# Design review: a nanobody against an Archaeoglobales KH-domain protein

The target was a putative KH-domain RNA-binding protein, possibly ribosomal, from Archaeoglobales.

Target sequence, possibly a single domain: MRKSLPERISTINIGKNGLTENVIKEINFQLEKRGVVKVKLLRSFRESTGRDRKELAREVEKNINGRLVSLRGMVLTFVK

Starting nanobody, numbered sequentially: EVQLVESGGGLVQAGGSLRLSCVASGITLSDYSLAWYRQPPGNERDWVATIVDDATAYADSVKGRFTVSRDNAKNTLYLQMNSLEPEDTATYYCWDGDNDIWGQGTLVTVSS

Computed backbone of the complex, before any changes:
Amino acid sequence: MRKSLPERISTINIGKNGLTENVIKEINFQLEKRGVVKVKLLRSFRESTGRDRKELAREVEKNINGRLVSLRGMVLTFVK
Amino acid sequence: EVQLVESGGGLVQAGGSLRLSCVASGITLSDYSLAWYRQPPGNERDWVATIVDDATAYADSVKGRFTVSRDNAKNTLYLQMNSLEPEDTATYYCWDGDNDIWGQGTLVTVSS
């Protein structure tokens, strides 16, 4: 019997509210359950900070229990 | 479409080793986010290991004992399982997270 899981790797959006505690919690949950998570840096987030995507990627990485393995456009992939 | 077929399961004694294979086939061959899961009898399916490109991650319960790897030329995902314990007894599934495809599973039974 197969336990039901989400059909795809979830993509978690970071928007105008930024890297909130709830966003960090959701990212860590996916890392624990799948060993991988995708995070999209929405335009509202990027424009509000004025920082480039590499700086934002490093900020996300240091606040979660994973490591960055891919940066394609504005989508980050982290693994546990 | 991508199809996943696991093999390599069987009966092994505690302390032994086993290598599982998962052959992918279909019309799309690209860099996959691939994982191994396992379902112990009567229990939920648990994450075991993930590979994205050449990066790997492991559940705490298998870290140091299991190694996931991939041969993209053969569209094959591997799970090398060392120092097997009875608690590793489960049906092992491979998963392609990008295409949301599961294999049929291969049974691993670890006896004491």
């Amino acid at each position: 019997m197969r336990k039901s899981l989400p059909e795809r790797i979830s993509t978690i959006n970071i928007g105008k509210n930024g890297l909130t505690e709830n966003v960090i919690k959701e990212i860590n949950f996916q890392l624990e359950k799948r060993g991988v998570v995708k995070v999209k840096l929405l335009r509202s987030f990027r424009e509000s900070t004025g920082r480039d995507r590499k700086e934002l990627a490093r900020e996300v990485e240091k606040n979660i229990n994973g490591r960055l393995v891919s940066l394609r456009g504005m989508v980050l992939t982290f693994v546990k | 479409e991508v199809q996943l077929v696991e093999s390599g399961g069987g009966l092994v004694q505690a302390g032994g080793s086993l290598r599982l294979s998962c052959v992918a086939s279909g019309i799309t061959l690209s860099d996959y986010s691939l994982a191994w899961y396992r379902q112990p009898p009567g229990n939920e399916r648990d994450w075991v290991a993930t590979i994205v490109d050449d990066a790997t991650a492991y559940a705490d319960s298998v870290k140091g004992r299991f190694t996931v790897s991939r041969d993209n030329a053969k569209n094959t995902l591997y799970l090398q399982m060392n120092s097997l314990e009875p608690e590793d007894t489960a049906t092992y599934y491979c998963w392609d997270g990008d295409n949301d495809i599961w294999g049929q599973g291969t049974l691993v039974t670890v006896s004491s």

All structures and binding effects described here were computed rather than measured.

## CDR1 and the target's Ile9 and Val36

With Ser33 to Ile and Asp100 to Asn, the binder's engagement with the target was predicted to be enhanced. In CDR1, Ser33 had only grazed target Ile9 and Lys38, whereas isoleucine packed against Ile9 and Val36. In CDR3, Asn100 lay against target Glu7 and Arg8 as aspartate had. The new hydrophobic contact was the likelier cause, though the replacements were not separated. This mutant became the incumbent.

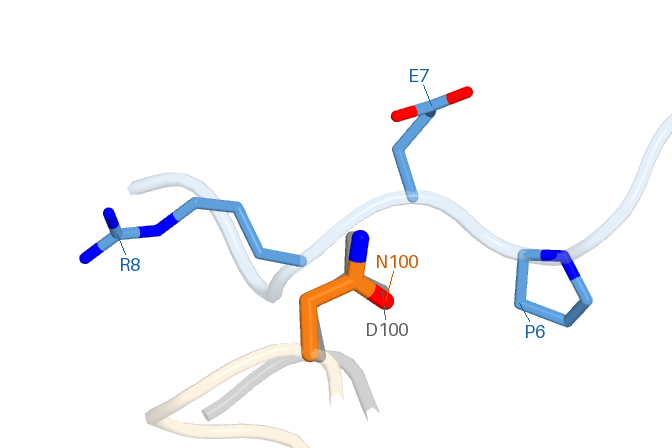
Asp100 to Asn beside target Pro6, Glu7 and Arg8, with the old side chain gray, the new one orange and target residues blue. These views use one predicted model apiece and draw its polar contacts as dashes; some don't hold up in repeat predictions, and the text doesn't count them.

The mutant carrying Ile33 to Glu and Thr56 to Val underperformed the incumbent in predicted binding. Glutamate merely brushed target Val36 and Lys38, and binder Gly97 lost its backbone hydrogen bond with target Ile9. Val56 in CDR2 kept the backbone bond to target Arg67, so suspicion fell on placing a charge at a hydrophobic patch. Like any mutant that failed to beat the incumbent, it was set aside.

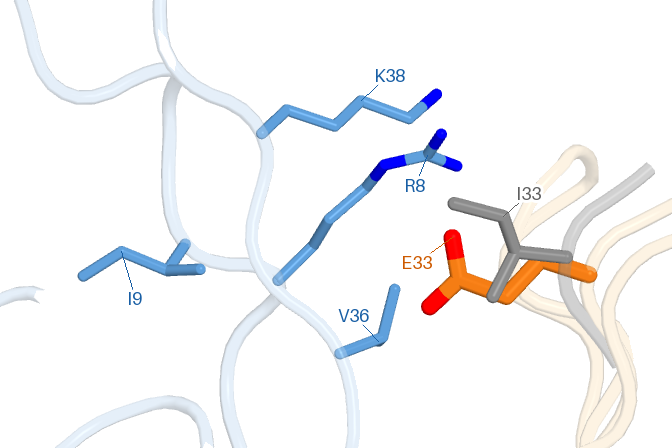
Ile33 to Glu, with target Arg8, Ile9, Val36 and Lys38.

The call for Thr28 to Ile, Tyr32 to Gln and Asp54 to Thr was that predicted binding went up. None of these CDR1 and CDR2 positions touched the target consistently, before or after, so the contacts did not explain the gain. All three replacements were carried into the new incumbent.

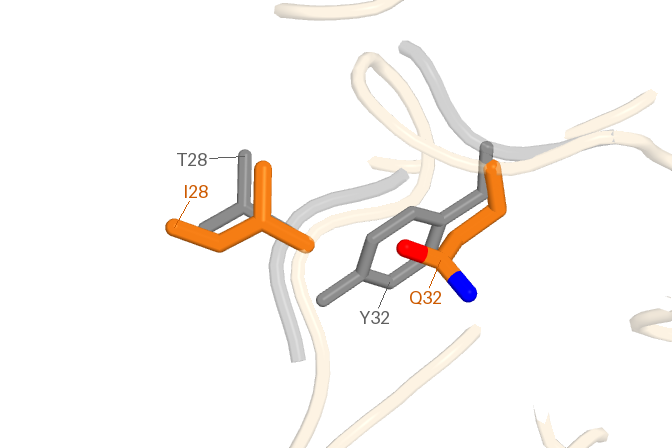
Thr28 to Ile and Tyr32 to Gln, with no target residue near enough to draw.

## CDR2 at the target's strands, CDR3 at its N-terminal loop

When the binder took on Ala55 to Tyr, Tyr58 to Trp and Asn100 to Tyr, its modelled engagement was severely impaired. The larger CDR2 side chains found no new partners: Tyr55 still met target Val69, and Trp58 still only skimmed target Lys80. Tyr100 kept target Arg8 but lost Glu7, and the bond between binder Gly97 and target Ile9 disappeared. The added bulk may have disturbed the fit.

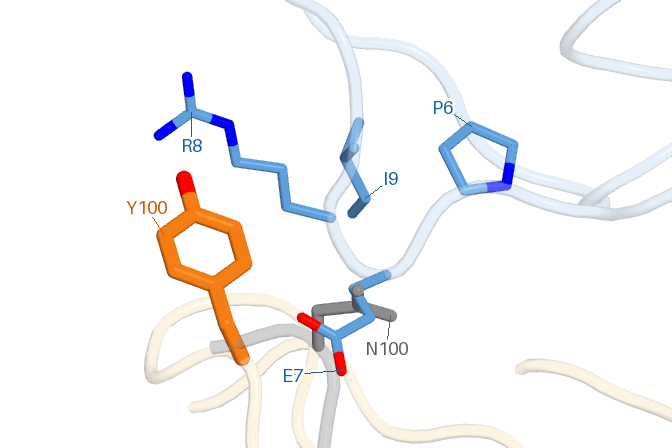
Asn100 to Tyr, with target Pro6, Glu7, Arg8 and Ile9.

Carrying Ala55 to Phe and Asn100 to Lys, the binder was predicted to fall short of the incumbent. Phe55 met target Val69, as alanine had. Lys100 kept its neighbours but brought a positive charge close to target Arg8, a plausible source of repulsion. Tyr37, in the binder's framework, also lost its hydrogen bond to the backbone of target Lys33.

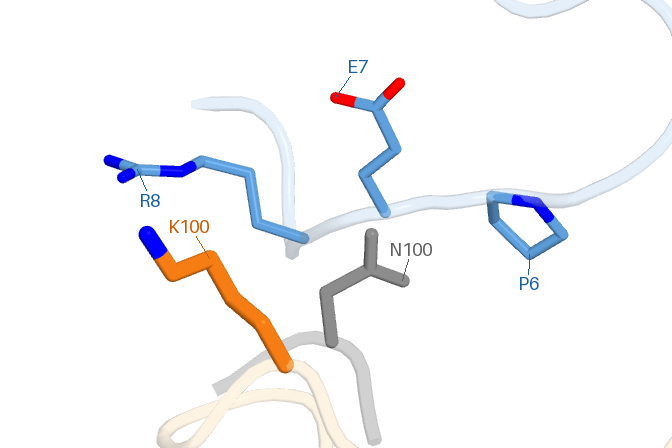
Asn100 to Lys, with target Pro6, Glu7 and Arg8.

For Val52 to Ile, Thr56 to Arg and Gly97 to Thr, predicted binding was sharply down. Ile52 kept target Val69 but traded Val79 for Thr77, while Arg56 retained the backbone bond to target Arg67. Thr97 rested against target Ile9 without glycine's hydrogen bond, and binder Ile33 lost Ile9. The Tyr37 bond to the target also went, leaving several possible causes.

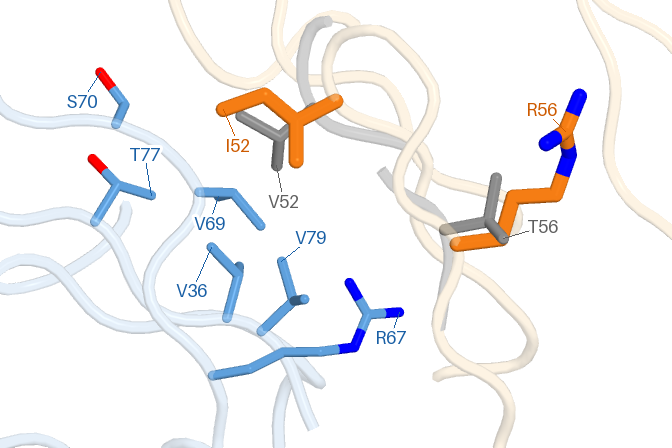
Val52 to Ile and Thr56 to Arg, with target Val36, Arg67, Val69, Thr77 and Val79.

## Around the target's Arg34 and Lys38

With Thr50 to Asp, Asp98 to Tyr and Asn100 to Ser, engagement was expected to be greatly impaired. No reliable binding pose emerged, so only the old contacts offered clues. Thr50 in CDR2 had hydrogen-bonded to the backbone of target Arg34 and packed against Val36, a setting probably ill suited to a carboxylate. Tyrosine also could not reproduce Asp98's salt bridge with target Lys38.

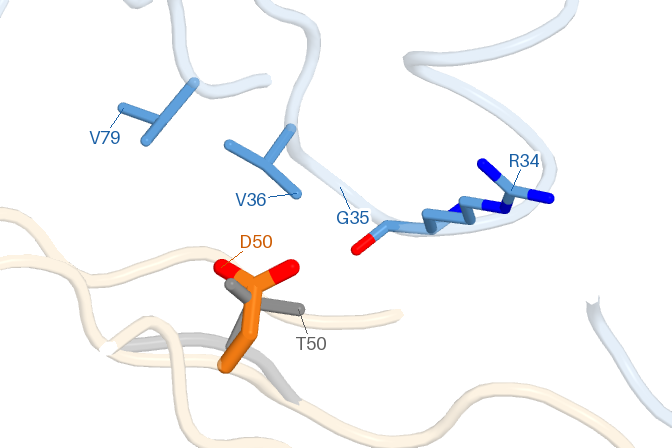
Thr50 to Asp laid onto the incumbent's pose, with target Arg34, Gly35, Val36 and Val79.

The mutant with Ile33 to Leu and Thr50 to Ala trailed the incumbent badly in predicted binding. Leu33 met target Val36 and Lys38 but no longer Ile9. Ala50, lacking a hydroxyl, lost the bond to target Arg34 and scarcely reached Val36. The binder shifted, and its framework Trp47 lost its own bond to Arg34. New contacts, including those from binder Asp31 and Gln32 to target Arg72, evidently did not compensate.

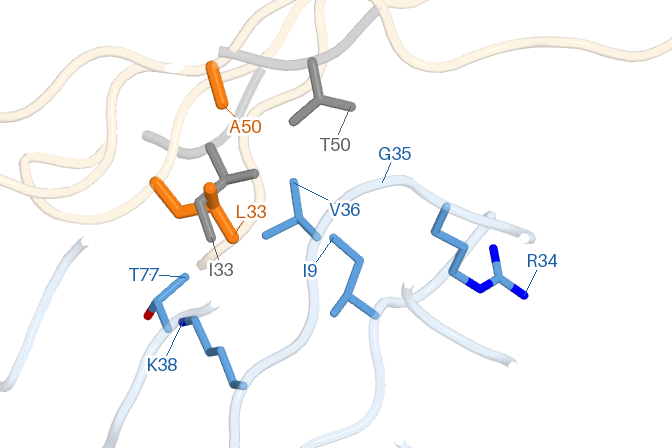
Ile33 to Leu and Thr50 to Ala, with target Ile9, Arg34, Gly35, Val36 and Lys38.

The call for Ala55 to Pro, Asp98 to Glu and Asn100 to Gln was lower predicted binding. Pro55 and Gln100 kept their predecessors' partners, and Glu98 preserved the salt bridge to target Lys38 while adding a backbone bond to Arg8. Only the bond from binder Tyr37 to target Lys33 was lost, so the contacts explained little.

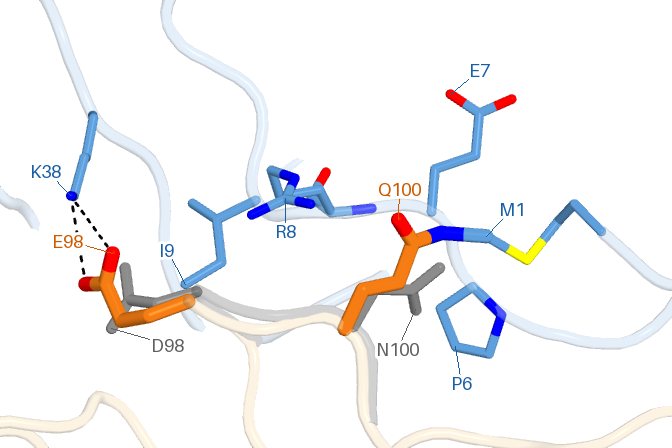
Asn100 to Gln and Asp98 to Glu, with target Pro6, Glu7, Arg8, Ile9 and Lys38.

Once the binder took on Thr50 to Glu, Gly97 to His and Asp98 to Asn, its predicted engagement was heavily impaired. It could not be placed on the target with confidence. The replacements struck at the hydrogen bonds to target Arg34 and Ile9 and the salt bridge to Lys38 all at once, so blame could not be divided.

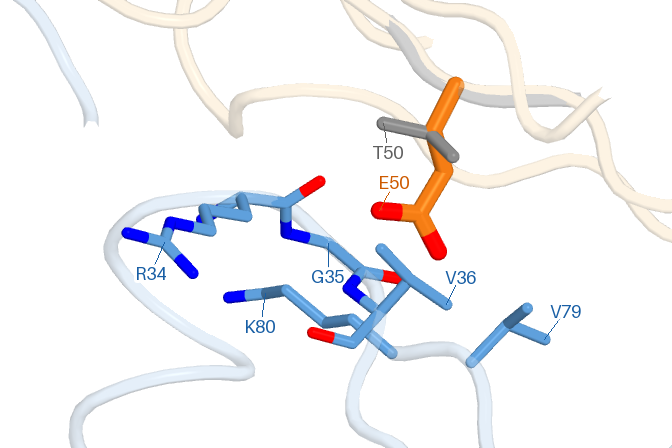
Thr50 to Glu laid onto the incumbent's pose, with target Arg34, Gly35, Val36, Val79 and Lys80.

The binder bearing Thr50 to Ile, Val52 to Leu and Asn99 to Asp was predicted to underperform the incumbent. Ile50 packed against target Gly35 and Val36 but could not hydrogen-bond to Arg34, and binder Tyr37 and Trp47 lost their bonds to the target backbone too. Leu52 left target Val69 and Val79 for Thr77, while Asp99 just grazed target Arg8. Hydrophobic packing alone seemed a poor substitute for threonine's hydroxyl.

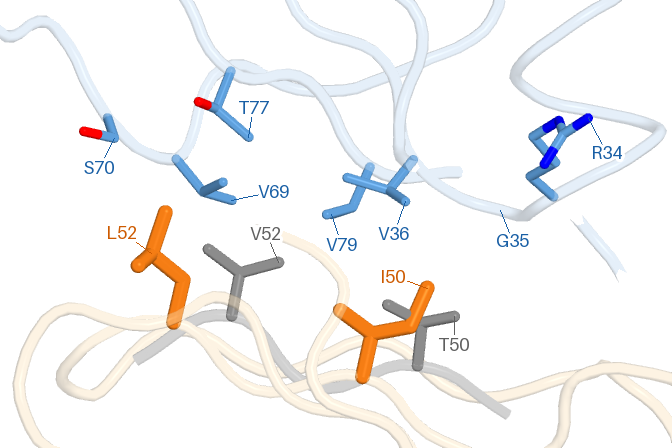
Thr50 to Ile and Val52 to Leu, with target Arg34, Gly35, Val36, Val69, Thr77 and Val79.

## The middle of CDR3

For Ser30 to Ala and Asn99 to Asp, predicted binding was essentially flat. Position 30 in CDR1 made no lasting contact either way, and Asp99 again only brushed target Arg8. This suggested that the previous mutant's loss came from its CDR2 replacements. The incumbent stayed.

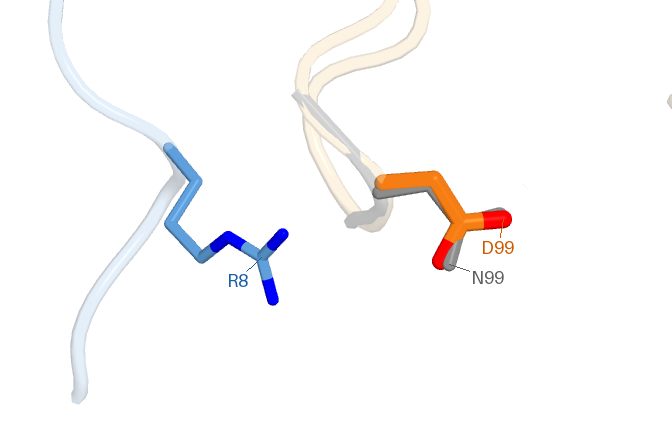
Asn99 to Asp, with target Arg8.

With Tyr58 to Asn and Gly97 to Thr, modelled engagement was impaired. Position 58 remained marginal to target Lys80. As before, Thr97 exchanged the backbone bond with target Ile9 for side-chain contact, binder Ile33 lost Ile9, and binder Asp60 came near the like-charged target Glu32. The repeat suggested that a side chain at 97 competes with Ile33 for space.

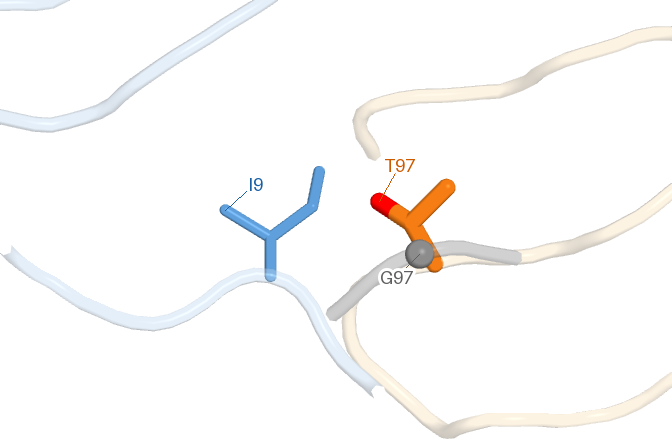
Gly97 to Thr, with target Ile9.

The mutant carrying Ile33 to Glu, Gly97 to Asp and Asn99 to Ile fell far below the incumbent in predicted binding. Glu33 touched target Val36, but both positions 33 and 97 let go of target Ile9. Asp97 formed a salt bridge with target Lys38 while Asp98 lost its own, so the bridge simply changed hands. Ile99 found no regular partner.

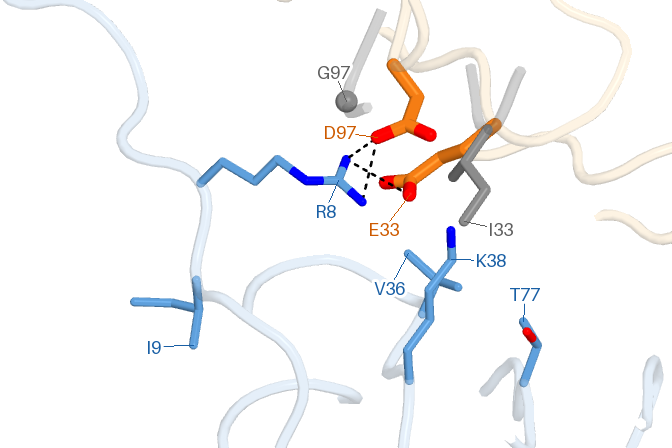
Ile33 to Glu and Gly97 to Asp, with target Arg8, Ile9, Val36 and Lys38.

The call for Asp98 to Tyr and Asn99 to Phe was a drop in predicted binding. The salt bridge to target Lys38 vanished, and the rings made only glancing contact, Tyr98 with target Pro6 and Arg8, and Phe99 with Leu5. Binder Val52 and Trp102 also lost target Val69 and Pro6, respectively. Losing the charge pair was a likely contributor.

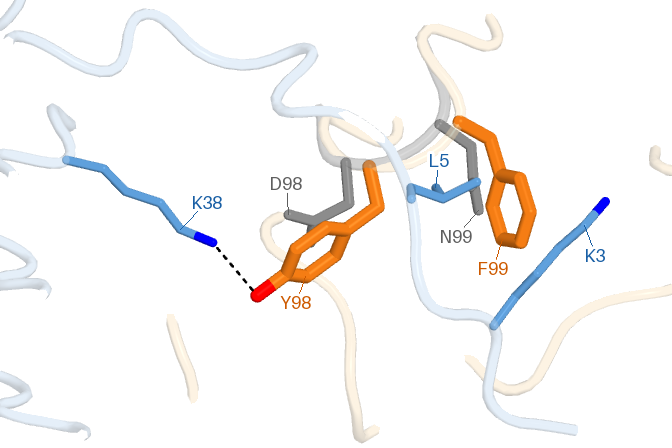
Asp98 to Tyr and Asn99 to Phe, with the old binder laid onto the new pose beside target Lys3, Leu5 and Lys38.

## The flanks of CDR2 and CDR3

When the binder took on Ala55 to Ile, Ala57 to Glu and Trp95 to Glu, its predicted engagement was severely impaired. Ile55 stayed on target Val69, and Glu57 gained a salt bridge with target Arg67. Glu95 paired with target Arg34, but gave up tryptophan's broad packing across Arg8, Ile9 and Arg34. Binder Tyr37 and Gly97 lost their hydrogen bonds as well. New charge pairs apparently could not make up for these losses.

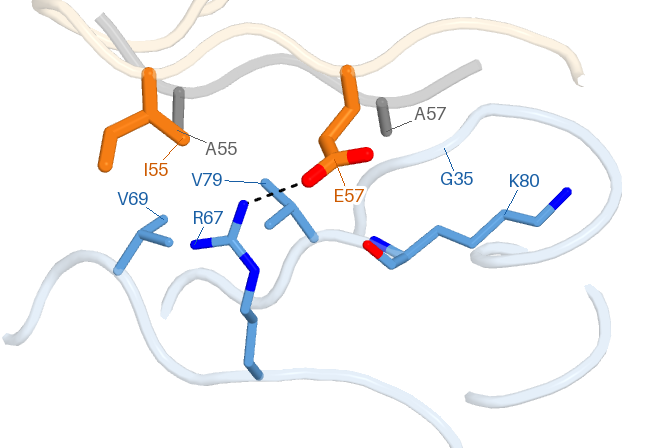
Ala57 to Glu and Ala55 to Ile, with target Gly35, Arg67, Val69, Val79 and Lys80.

Carrying Thr54 to Ser and Asn100 to Asp, the binder roughly matched the incumbent in predicted binding. Position 54 remained without a consistent contact, Asp100 lay against target Glu7 and Arg8, and binder Val52 traded target Val69 for Val36. Restoring aspartate seemed to cost little, which supported Ile33 as the source of the first gain. The incumbent was retained.

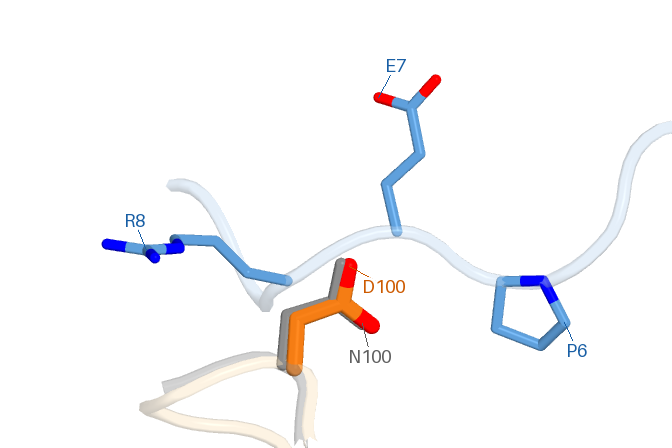
Asn100 to Asp, with target Pro6, Glu7 and Arg8.

For Asn99 to Ser and Asn100 to Arg, predicted binding was down. Ser99 had no regular partner, while Arg100 lost target Glu7 and sat against the like-charged Arg8. The hydrogen bonds from binder Tyr37 and Gly97 also disappeared. As with lysine, repulsion was a reasonable inference.

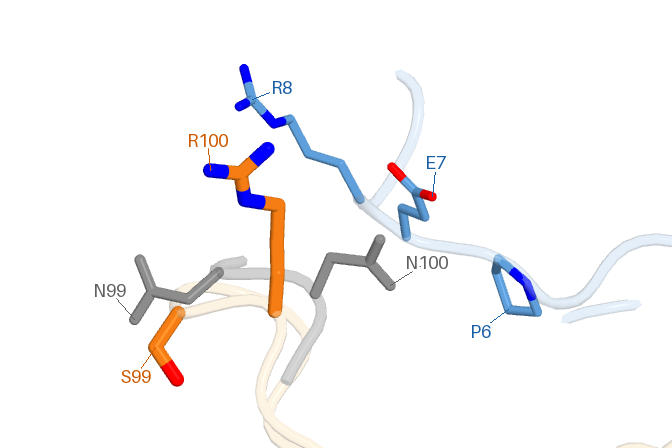
Asn100 to Arg and Asn99 to Ser, with target Pro6, Glu7 and Arg8.

With Ile33 to Leu, Ala57 to Trp and Asn100 to Gln, engagement was expected to be greatly impaired. No trustworthy pose was found. Leu33 and Gln100 had each appeared in posed mutants, so tryptophan may have been too large where alanine met target Lys80, though the combination could also have been responsible.

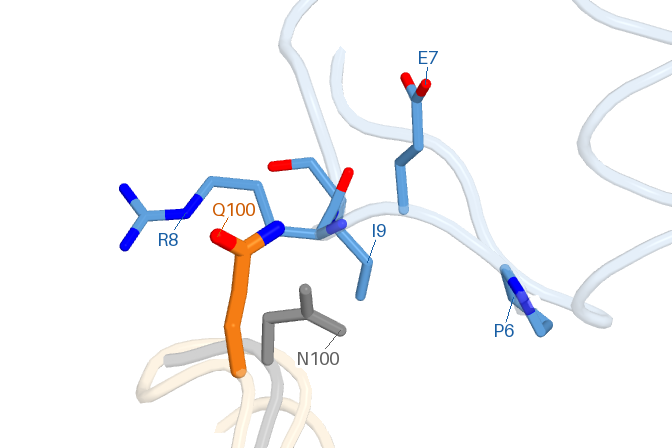
Asn100 to Gln laid onto the incumbent's pose, with target Pro6, Glu7, Arg8 and Ile9.

## What the target wants from a binder

The best design overall carried Thr28 to Ile, Tyr32 to Gln, Ser33 to Ile, Asp54 to Thr and Asp100 to Asn. It was predicted to bind far better than the start, with a confidently modelled interface.

Its sequence: EVQLVESGGGLVQAGGSLRLSCVASGIILSDQILAWYRQPPGNERDWVATIVDTATAYADSVKGRFTVSRDNAKNTLYLQMNSLEPEDTATYYCWDGDNNIWGQGTLVTVSS

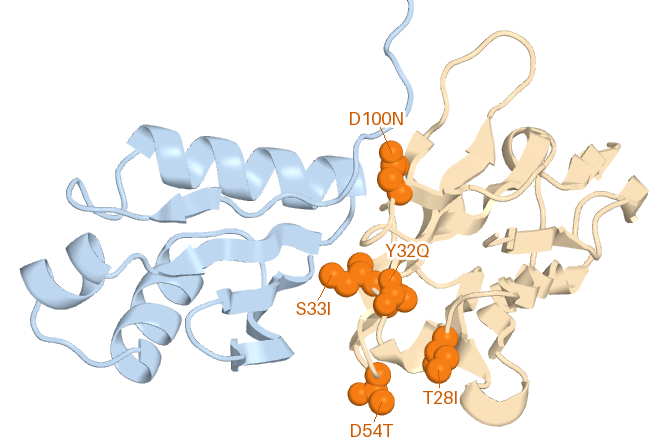
The whole final complex, target pale blue and binder pale orange, with side chains that differ from the start as orange spheres.

Since replacements always came in groups, individual preferences remained inferences. Around target Ile9, the predictions favored binder Ile33 bridging to Val36, Trp95 lying across Arg8, Ile9 and Arg34, and Gly97 bonding backbone to backbone. At the end of the target's helix, they favored the small hydroxyl-bearing Thr50, with framework Tyr37 and Trp47 also bonding to the backbone of Lys33 and Arg34.

Along the target's strands, they favored compact binder residues: Val52 against Val69 and Val79, and alanine at 55 and 57, with Thr56 bonding to Arg67 through its backbone. Binder Asp98 and Asp60 answered target Lys38 and Lys80, and either asparagine or aspartate suited binder positions 99 and 100.

The predictions argued against acidic residues at binder positions 33, 50 and 95, any of the tested side chains at 97, positive charge at 100, and extra bulk in CDR2. They did not reward new salt bridges that came at the expense of existing packing and backbone hydrogen bonds.